User: The target is lumazine-binding protein from Pseudomonadota.

Target sequence: MTTTATASQPTCDAEQSEVLKPIEQYFLGHARDDAAPMRLAFLPTAHIESMRDGVFTSWPLDVYCERFKGTPAADEADRRRTVDWIDIGGLSAAAKITLVHGPVTFTDYFVLLKTADGWKIANKAFHGRPS

Starting nanobody, numbered sequentially along the chain: QVQLQESGGGSVQAGGSLTLSCAASGYTRSTIYMGWFRQAPGKENEGVAAISRSGSLITYADSVKGRFTISRDNAKDTVYLRMNSLKPEDTAIYYCASLNAFGLGPGGAEYWGQGTQVTVSS

In silico complex, binder last:
């Protein structure tokens, strides 16, 4: 006998796992310095955006992906990547990510959309700070 | 803090099967990647299998491919290692670990369980 009739808990756990899939591809892209997982993680229309020293930077996905050359960082074993939270509202979601990449710690905020091919990152806004 | 507790170890004859379980407790949000490692007497710790939280990223050591299967049940915060076609060389203490990075390198592990013995007799 079911004590609650809500499907939100099993549906929530299953949907969180689905939202994690593009995020895990994003982590793999960083770990391997590899554009292919990045292209699986993001919508083709995605932009990666930040403010640094008063300057706005916006990279379309293709430009962002040119940064990944297949040469993992020498300190990859010391790098850490965590999902701080995921918030799902129907076919959209947001996530906060922390990346400790050597001397710089990044905070990423993702907005994500559920597409026919699964969840994709629609935009990344980020900020880097000294670790 | 994350606490990891392995179970399911034991003695079997070669060709037999065992399933190991690893129950995680504490702040399990940080357990994105989980893995199994093993250490035979006098040998270095060796990565056996790793899995991402979604289950979409899985890797195995070459020595266990096709025989071992890693899986997880996030509702129970539990990771499993189903071991089939066991060989005497699989004899080791098996450890569950949470990982900072996806892979089989022991340097990526952050929290370790206490270990469970698997003994495979010829």
């Amino acid at each position: 006998m079911t004590t609650t009739a809500t499907a939100s808990q099993p549906t929530c756990d299953a949907e969180q796992s689905e939202v994690l899939k593009p995020i895990e591809q994003y982590f793999l892209g960083h770990a391997r310095d590899d554009a292919a997982p990045m292209r699986l993680a993001f919508l083709p229309t995605a932009h990666i955006e930040s403010m640094r020293d008063g300057v706005f930077t916006s990279w379309p996905l293709d430009v962002y992906c040119e940064r990944f050359k297949g040469t993992p960082a020498a300190d990859e074993a010391d790098r850490r990547r965590t999902v701080d939270w995921i918030d799902i509202g129907g076919l959209s979601a947001a996530a906060k990510i922390t990346l400790v990449h050597g001397p710089v710690t990044f905070t990423d905020y993702f907005v994500l959309l559920k597409t026919a091919d699964g969840w994709k990152i629609a935009n990344k806004a980020f900020h880097g700070r000294p670790s | 803090q994350v606490q990891l507790q392995e179970s399911g170890g034991g003695s079997v004859q070669a060709g037999g099967s065992l399933t190991l379980s690893c129950a995680a407790s504490g702040y399990t949000r940080s357990t994105i990647y989980m893995g199994w490692f093993r250490q035979a007497p006098g040998k270095e710790n060796e990565g056996v299998a790793a899995i991402s939280r979604s289950g979409s990223l899985i890797t195995y050591a070459d020595s266990v491919k096709g025989r071992f299967t890693i899986s997880r049940d996030n509702a129970k915060d539990t990771v499993y290692l189903r071991m089939n076609s066991l060989k005497p060389e699989d004899t080791a203490i098996y450890y569950c670990a949470s990982l900072n990075a996806f892979g089989l390198g022991p340097g990526g592990a952050e929290y370790w369980g206490q270990g469970t013995q698997v003994t495979v007799s010829s």

Model: All structures and binding outcomes here are computed predictions, not measurements.

User: The first step makes the replacements S52F, S54T and E110Y. Describe how this variant binds compared with the starting design, our reference.

Model: It is predicted to bind far more weakly, so the reference stays. Binder S52 and S54, in CDR2, both hydrogen-bond to E24 on a target helix, while E110 in CDR3 has no stable partner. The variant cannot be placed reliably on the target. Phenylalanine has no hydroxyl and may crowd E24, but no single replacement can be blamed.

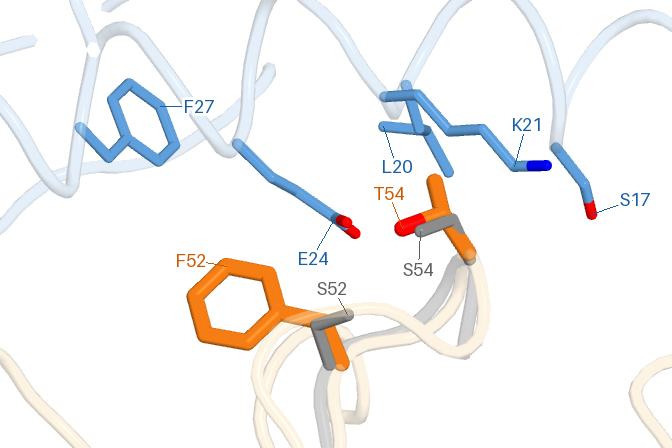
S52F and S54T overlaid on the earlier pose near target K21 and E24, with old side chains gray, new ones orange and target residues blue. Here and below, any dashes link polar atoms that lie close in one sampled model; the discussion ignores those that don't recur across predictions.

User: Is R29Y with R53D favourable or unfavourable for binding?

Model: Strongly unfavourable in the prediction, and the pair is dropped. Binder R29, in CDR1, hydrogen-bonds to the backbone of target D84. Binder R53, in CDR2, rests against target L20 and bonds to E24 through its backbone. The variant has no dependable binding position. An aspartate near E24 could repel it, though losing R29 may also matter.

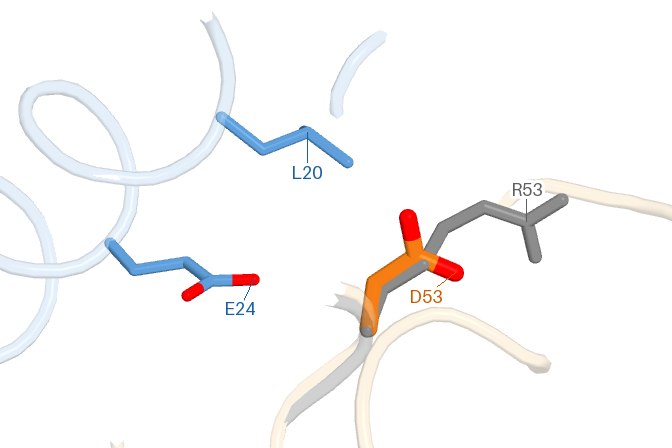
R53D overlaid on the earlier pose, beside target L20 and E24.

User: Predict the effect of S30N and R53K on complex formation.

Model: Complex formation is predicted to be favoured, and this becomes the reference. In CDR1, S30 has no lasting contact, whereas N30 grazes T82 on a target strand. Binder K53 keeps arginine's positive charge, its contact with target L20 and its backbone bond to E24. These small differences do not show which replacement helps.

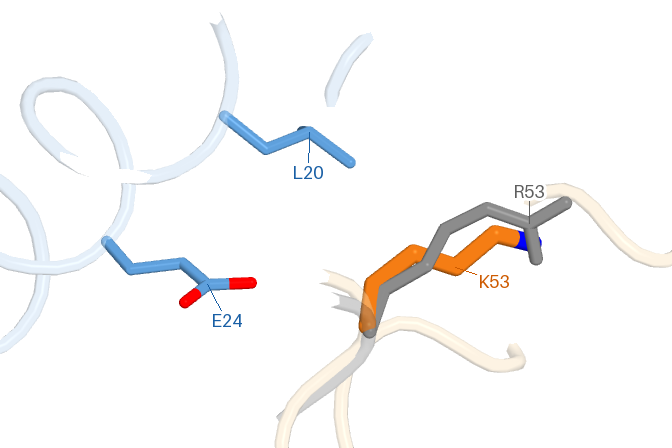
R53K beside target L20 and E24.

User: Would a variant with R29I and S54G bind better or worse than the reference?

Model: Much worse, by prediction, so neither is kept. In the reference, binder R29 bonds to the backbone of target D84, while binder S54 touches target S17 and K21 and bonds to E24. No convincing complex emerges for the variant. Both replacements remove hydrogen-bonding side chains, and glycine may also loosen CDR2, so either could be responsible.

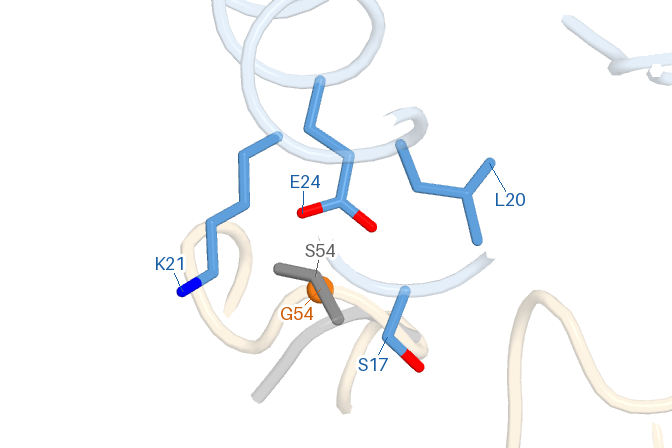
S54G among target S17, L20, K21 and E24.

User: Is binding preserved, improved or reduced following S52N alone?

Model: Predicted binding is sharply reduced, and S52 stays. The serine fits against target E24 and hydrogen-bonds to it, whereas the variant has no reliable placement. Asparagine can also donate hydrogen bonds, which suggests that size and geometry matter here as well as polarity.

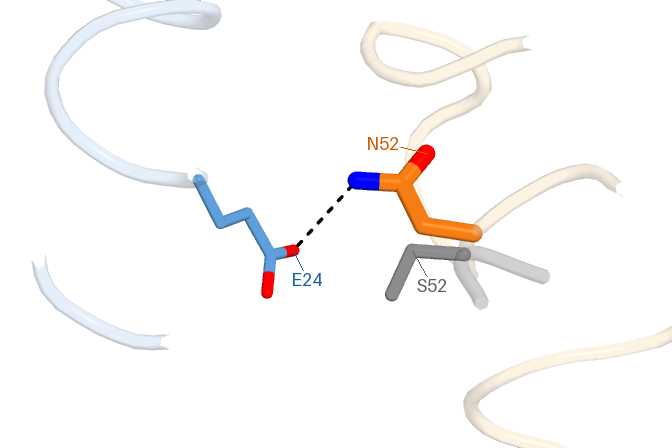
S52N beside target E24.

User: If G108R is made, would you call the result a stronger or weaker binder?

Model: Stronger, as modelled, and it becomes the reference. G108 in CDR3 makes no consistent contact, while the arginine just reaches target E76. Attraction between their opposite charges is a plausible reason, although the contact is faint.

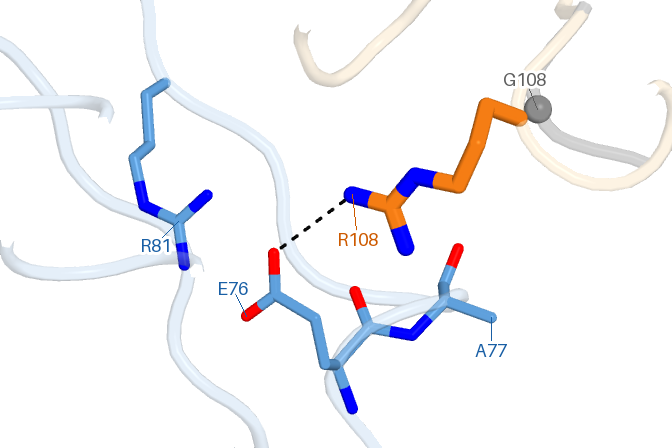
G108R near target E76, A77 and R81.

User: Describe how the N100T variant binds compared with the reference.

Model: It is expected to bind more tightly, and is carried forward. In CDR3, N100 hydrogen-bonds to the backbone of target A77, whereas T100 lies against target R80. The compact, branched threonine may fit there well enough to outweigh the lost bond.

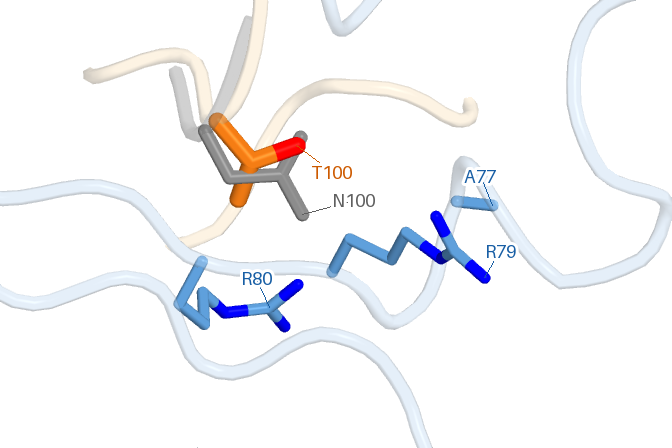
N100T near target A77, R79 and R80.

User: State whether S52Q is favourable or unfavourable for binding.

Model: Highly unfavourable, the prediction says, so it is discarded. Binder S52 hydrogen-bonds to target E24, but with glutamine no trustworthy arrangement is found. As with asparagine, the amide is probably too large for a site that suits a short hydroxyl side chain.

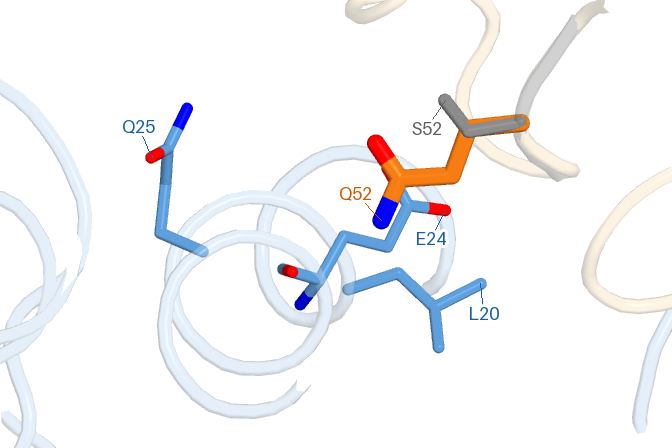
S52Q overlaid on the earlier pose, near target L20, E24 and Q25.

User: Predict the effect of N30S on complex formation.

Model: Complex formation is predicted to be strongly disfavoured, and N30 remains. Restoring serine removes the light touch on target T82, and F102 in the binder's CDR3 also loses its contact with target L28. This isolates N30 as valuable in the current design. Its own contact seems too slight to explain so much, so it may help position the loops.

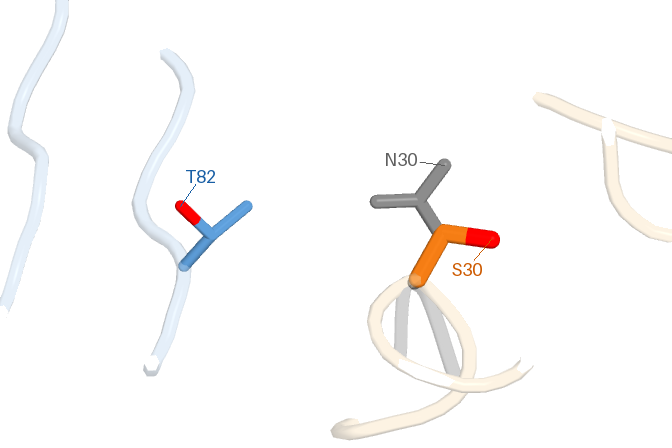
N30S beside target T82.

User: Would the T100I variant bind better or worse than the reference?

Model: Far worse, as computed, so T100 stays. Isoleucine still meets target R80, but contacts disappear elsewhere: binder F102 with target L28, binder E110 with target R80, and the salt bridge that binder R108 now makes with target E76. A larger side chain without threonine's hydroxyl may shift CDR3.

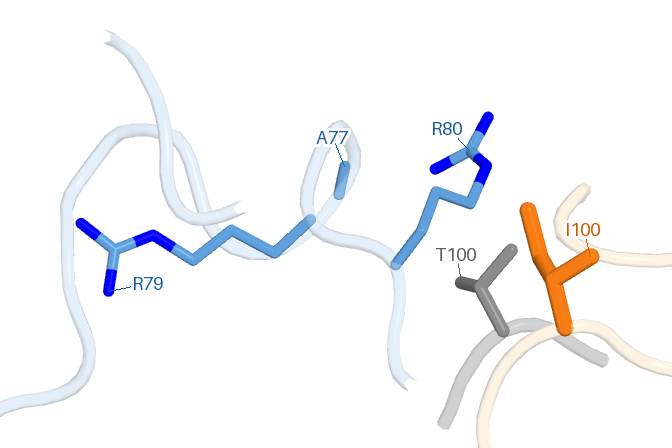
T100I near target A77, R79 and R80.

User: Is binding preserved, improved or reduced following N30T, F102L and E110D?

Model: Reduced, in the prediction, and the reference is unchanged. Binder T30 brushes target T82 just as N30 does, but L102 loses phenylalanine's contact with target L28. Binder E110 lies along target R80 and forms a salt bridge, whereas D110 hardly reaches it. New contacts, binder L57 with target E24 and a hydrogen bond from binder N74 to target S17, do not compensate. Shorter reach at 102 and 110 is a possible cause, though neither is isolated.

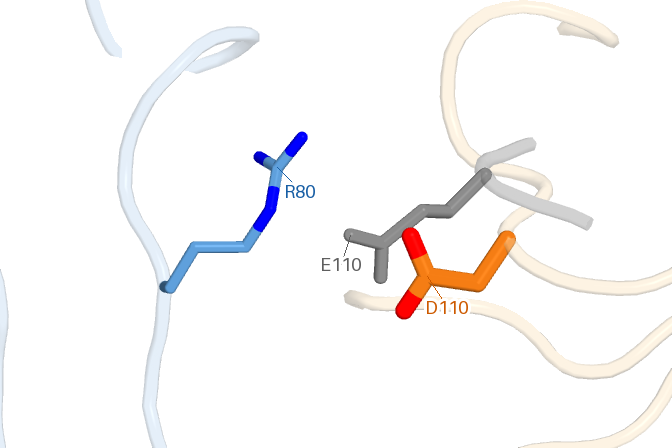
E110D beside target R80.

User: With I32L, A101G and P106V, would you call the result a stronger or weaker binder?

Model: A stronger predicted binder, and the new reference. In CDR1, I32 only skims target L20, E24 and V83, while L32 settles against target F27. In CDR3, G101 gives up alanine's faint contacts with target A31, E76 and R81, and position 106 has no stable partner before or after. Binder F102 and E110 also lose their close fit with target L28 and R80, respectively. Better hydrophobic contact at F27 could explain the gain, but so could a changed loop shape.

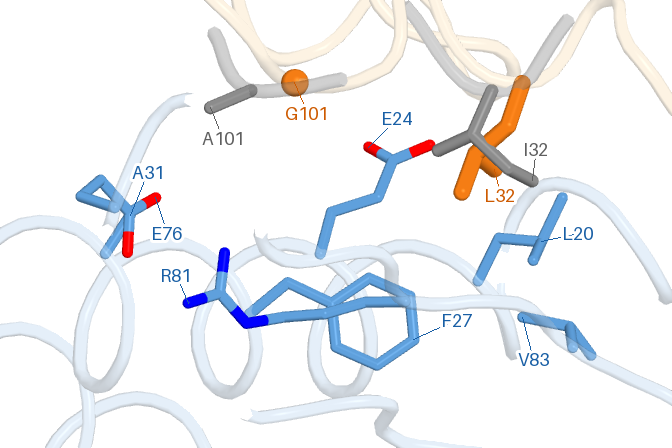
I32L and A101G with target residues including F27, E76, R81 and V83.

User: Describe how the S56A variant binds compared with the reference.

Model: It is predicted to bind about as well, and is not adopted. In CDR2, alanine keeps serine's contact with target K21 but loses its hydrogen bond to E24. That bond appears dispensable, perhaps because binder residues 52 to 54 already supply partners for the carboxylate.

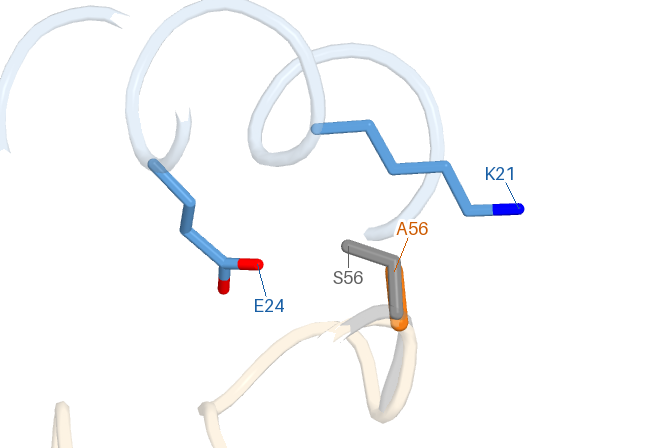
S56A beside target K21 and E24.

User: Is A109V favourable or unfavourable for binding?

Model: Neither; it looks neutral in the prediction, so A109 stays. Neither side chain at this CDR3 position holds a target contact. Elsewhere, binder L32 gains contact with target V83, while binder R108 comes close to the similarly charged target R80. The two effects may cancel.

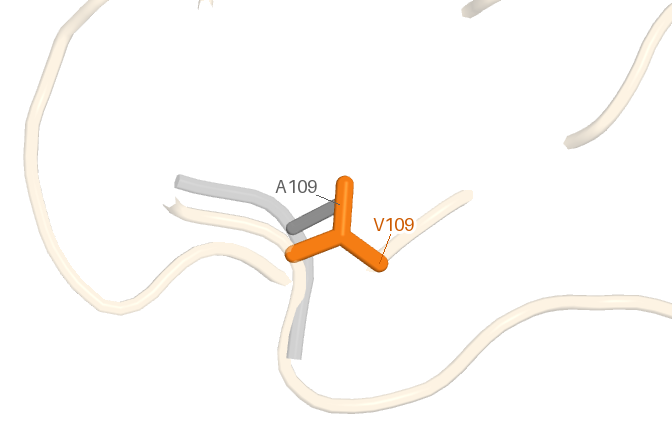
A109V, with no target residue close enough to be drawn.

User: Predict the effect of S56A, G103I and G105E together on complex formation.

Model: Complex formation is predicted to be favoured, and all three are kept. Binder A56 again touches target K21 without bonding to E24. CDR3 positions 103 and 105 have no lasting target contact before or after, but binder N30 now sits more firmly against target T82, and binder R108 against target A77. Since S56A alone is neutral, the gain probably involves one or both glycine replacements. They may restrain the loop, though the contacts do not establish this.

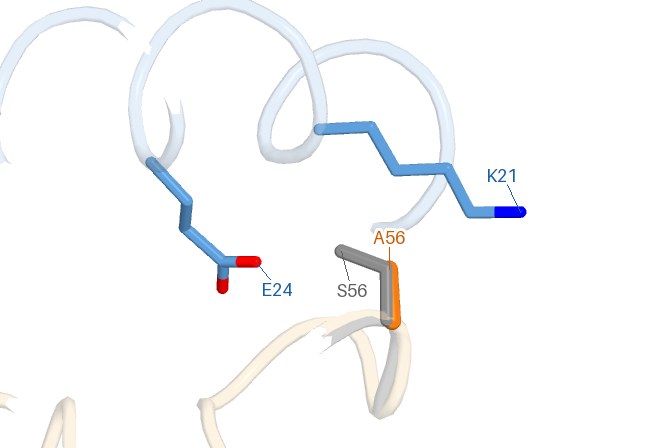
S56A with target K21 and E24.

User: Which design is best overall, and what does this target want from a binder?

Model: The design from that last step, which is predicted to bind far better than the start, with a confidently modelled interface. It carries S30N, I32L, R53K, S56A, N100T, A101G, G103I, G105E, P106V and G108R.

Final sequence: QVQLQESGGGSVQAGGSLTLSCAASGYTRNTLYMGWFRQAPGKENEGVAAISKSGALITYADSVKGRFTISRDNAKDTVYLRMNSLKPEDTAIYYCASLTGFILEVGRAEYWGQGTQVTVSS

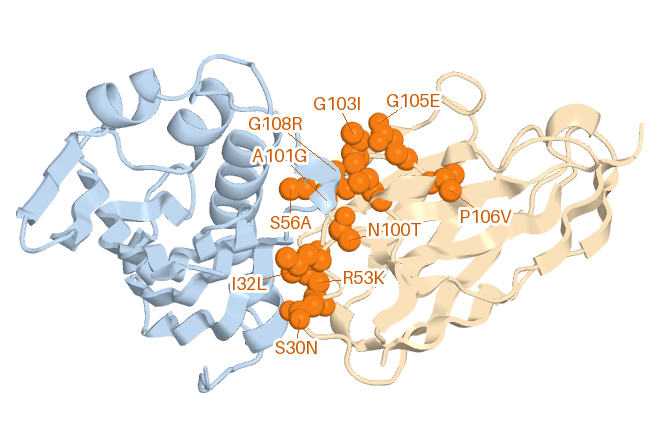
The final complex, with the target pale blue, the binder pale orange and side chains that differ from the start as orange spheres.

The predictions favour a CDR2 that surrounds target E24 with hydrogen bonds, from small serines at 52 and 54 and from the backbone at 53 and 54. Lysine suits 53, beside target L20, while 56 needs no hydroxyl. In CDR1, they favour asparagine at 30 against target T82, with R29 bonding to the backbone of target D84. In CDR3, they favour threonine at 100 against target R80 and arginine at 108 paired with target E76. Hydrophobic contact comes from binder L32 on target F27 and V83, and from binder L57 and F102 on target L28.

The predictions argue most clearly against larger side chains at binder position 52, serine at 30 and isoleucine at 100. They also caution against replacing R29 or S54, placing an acid at 53, or shortening F102 and E110, although those changes appear only in combinations.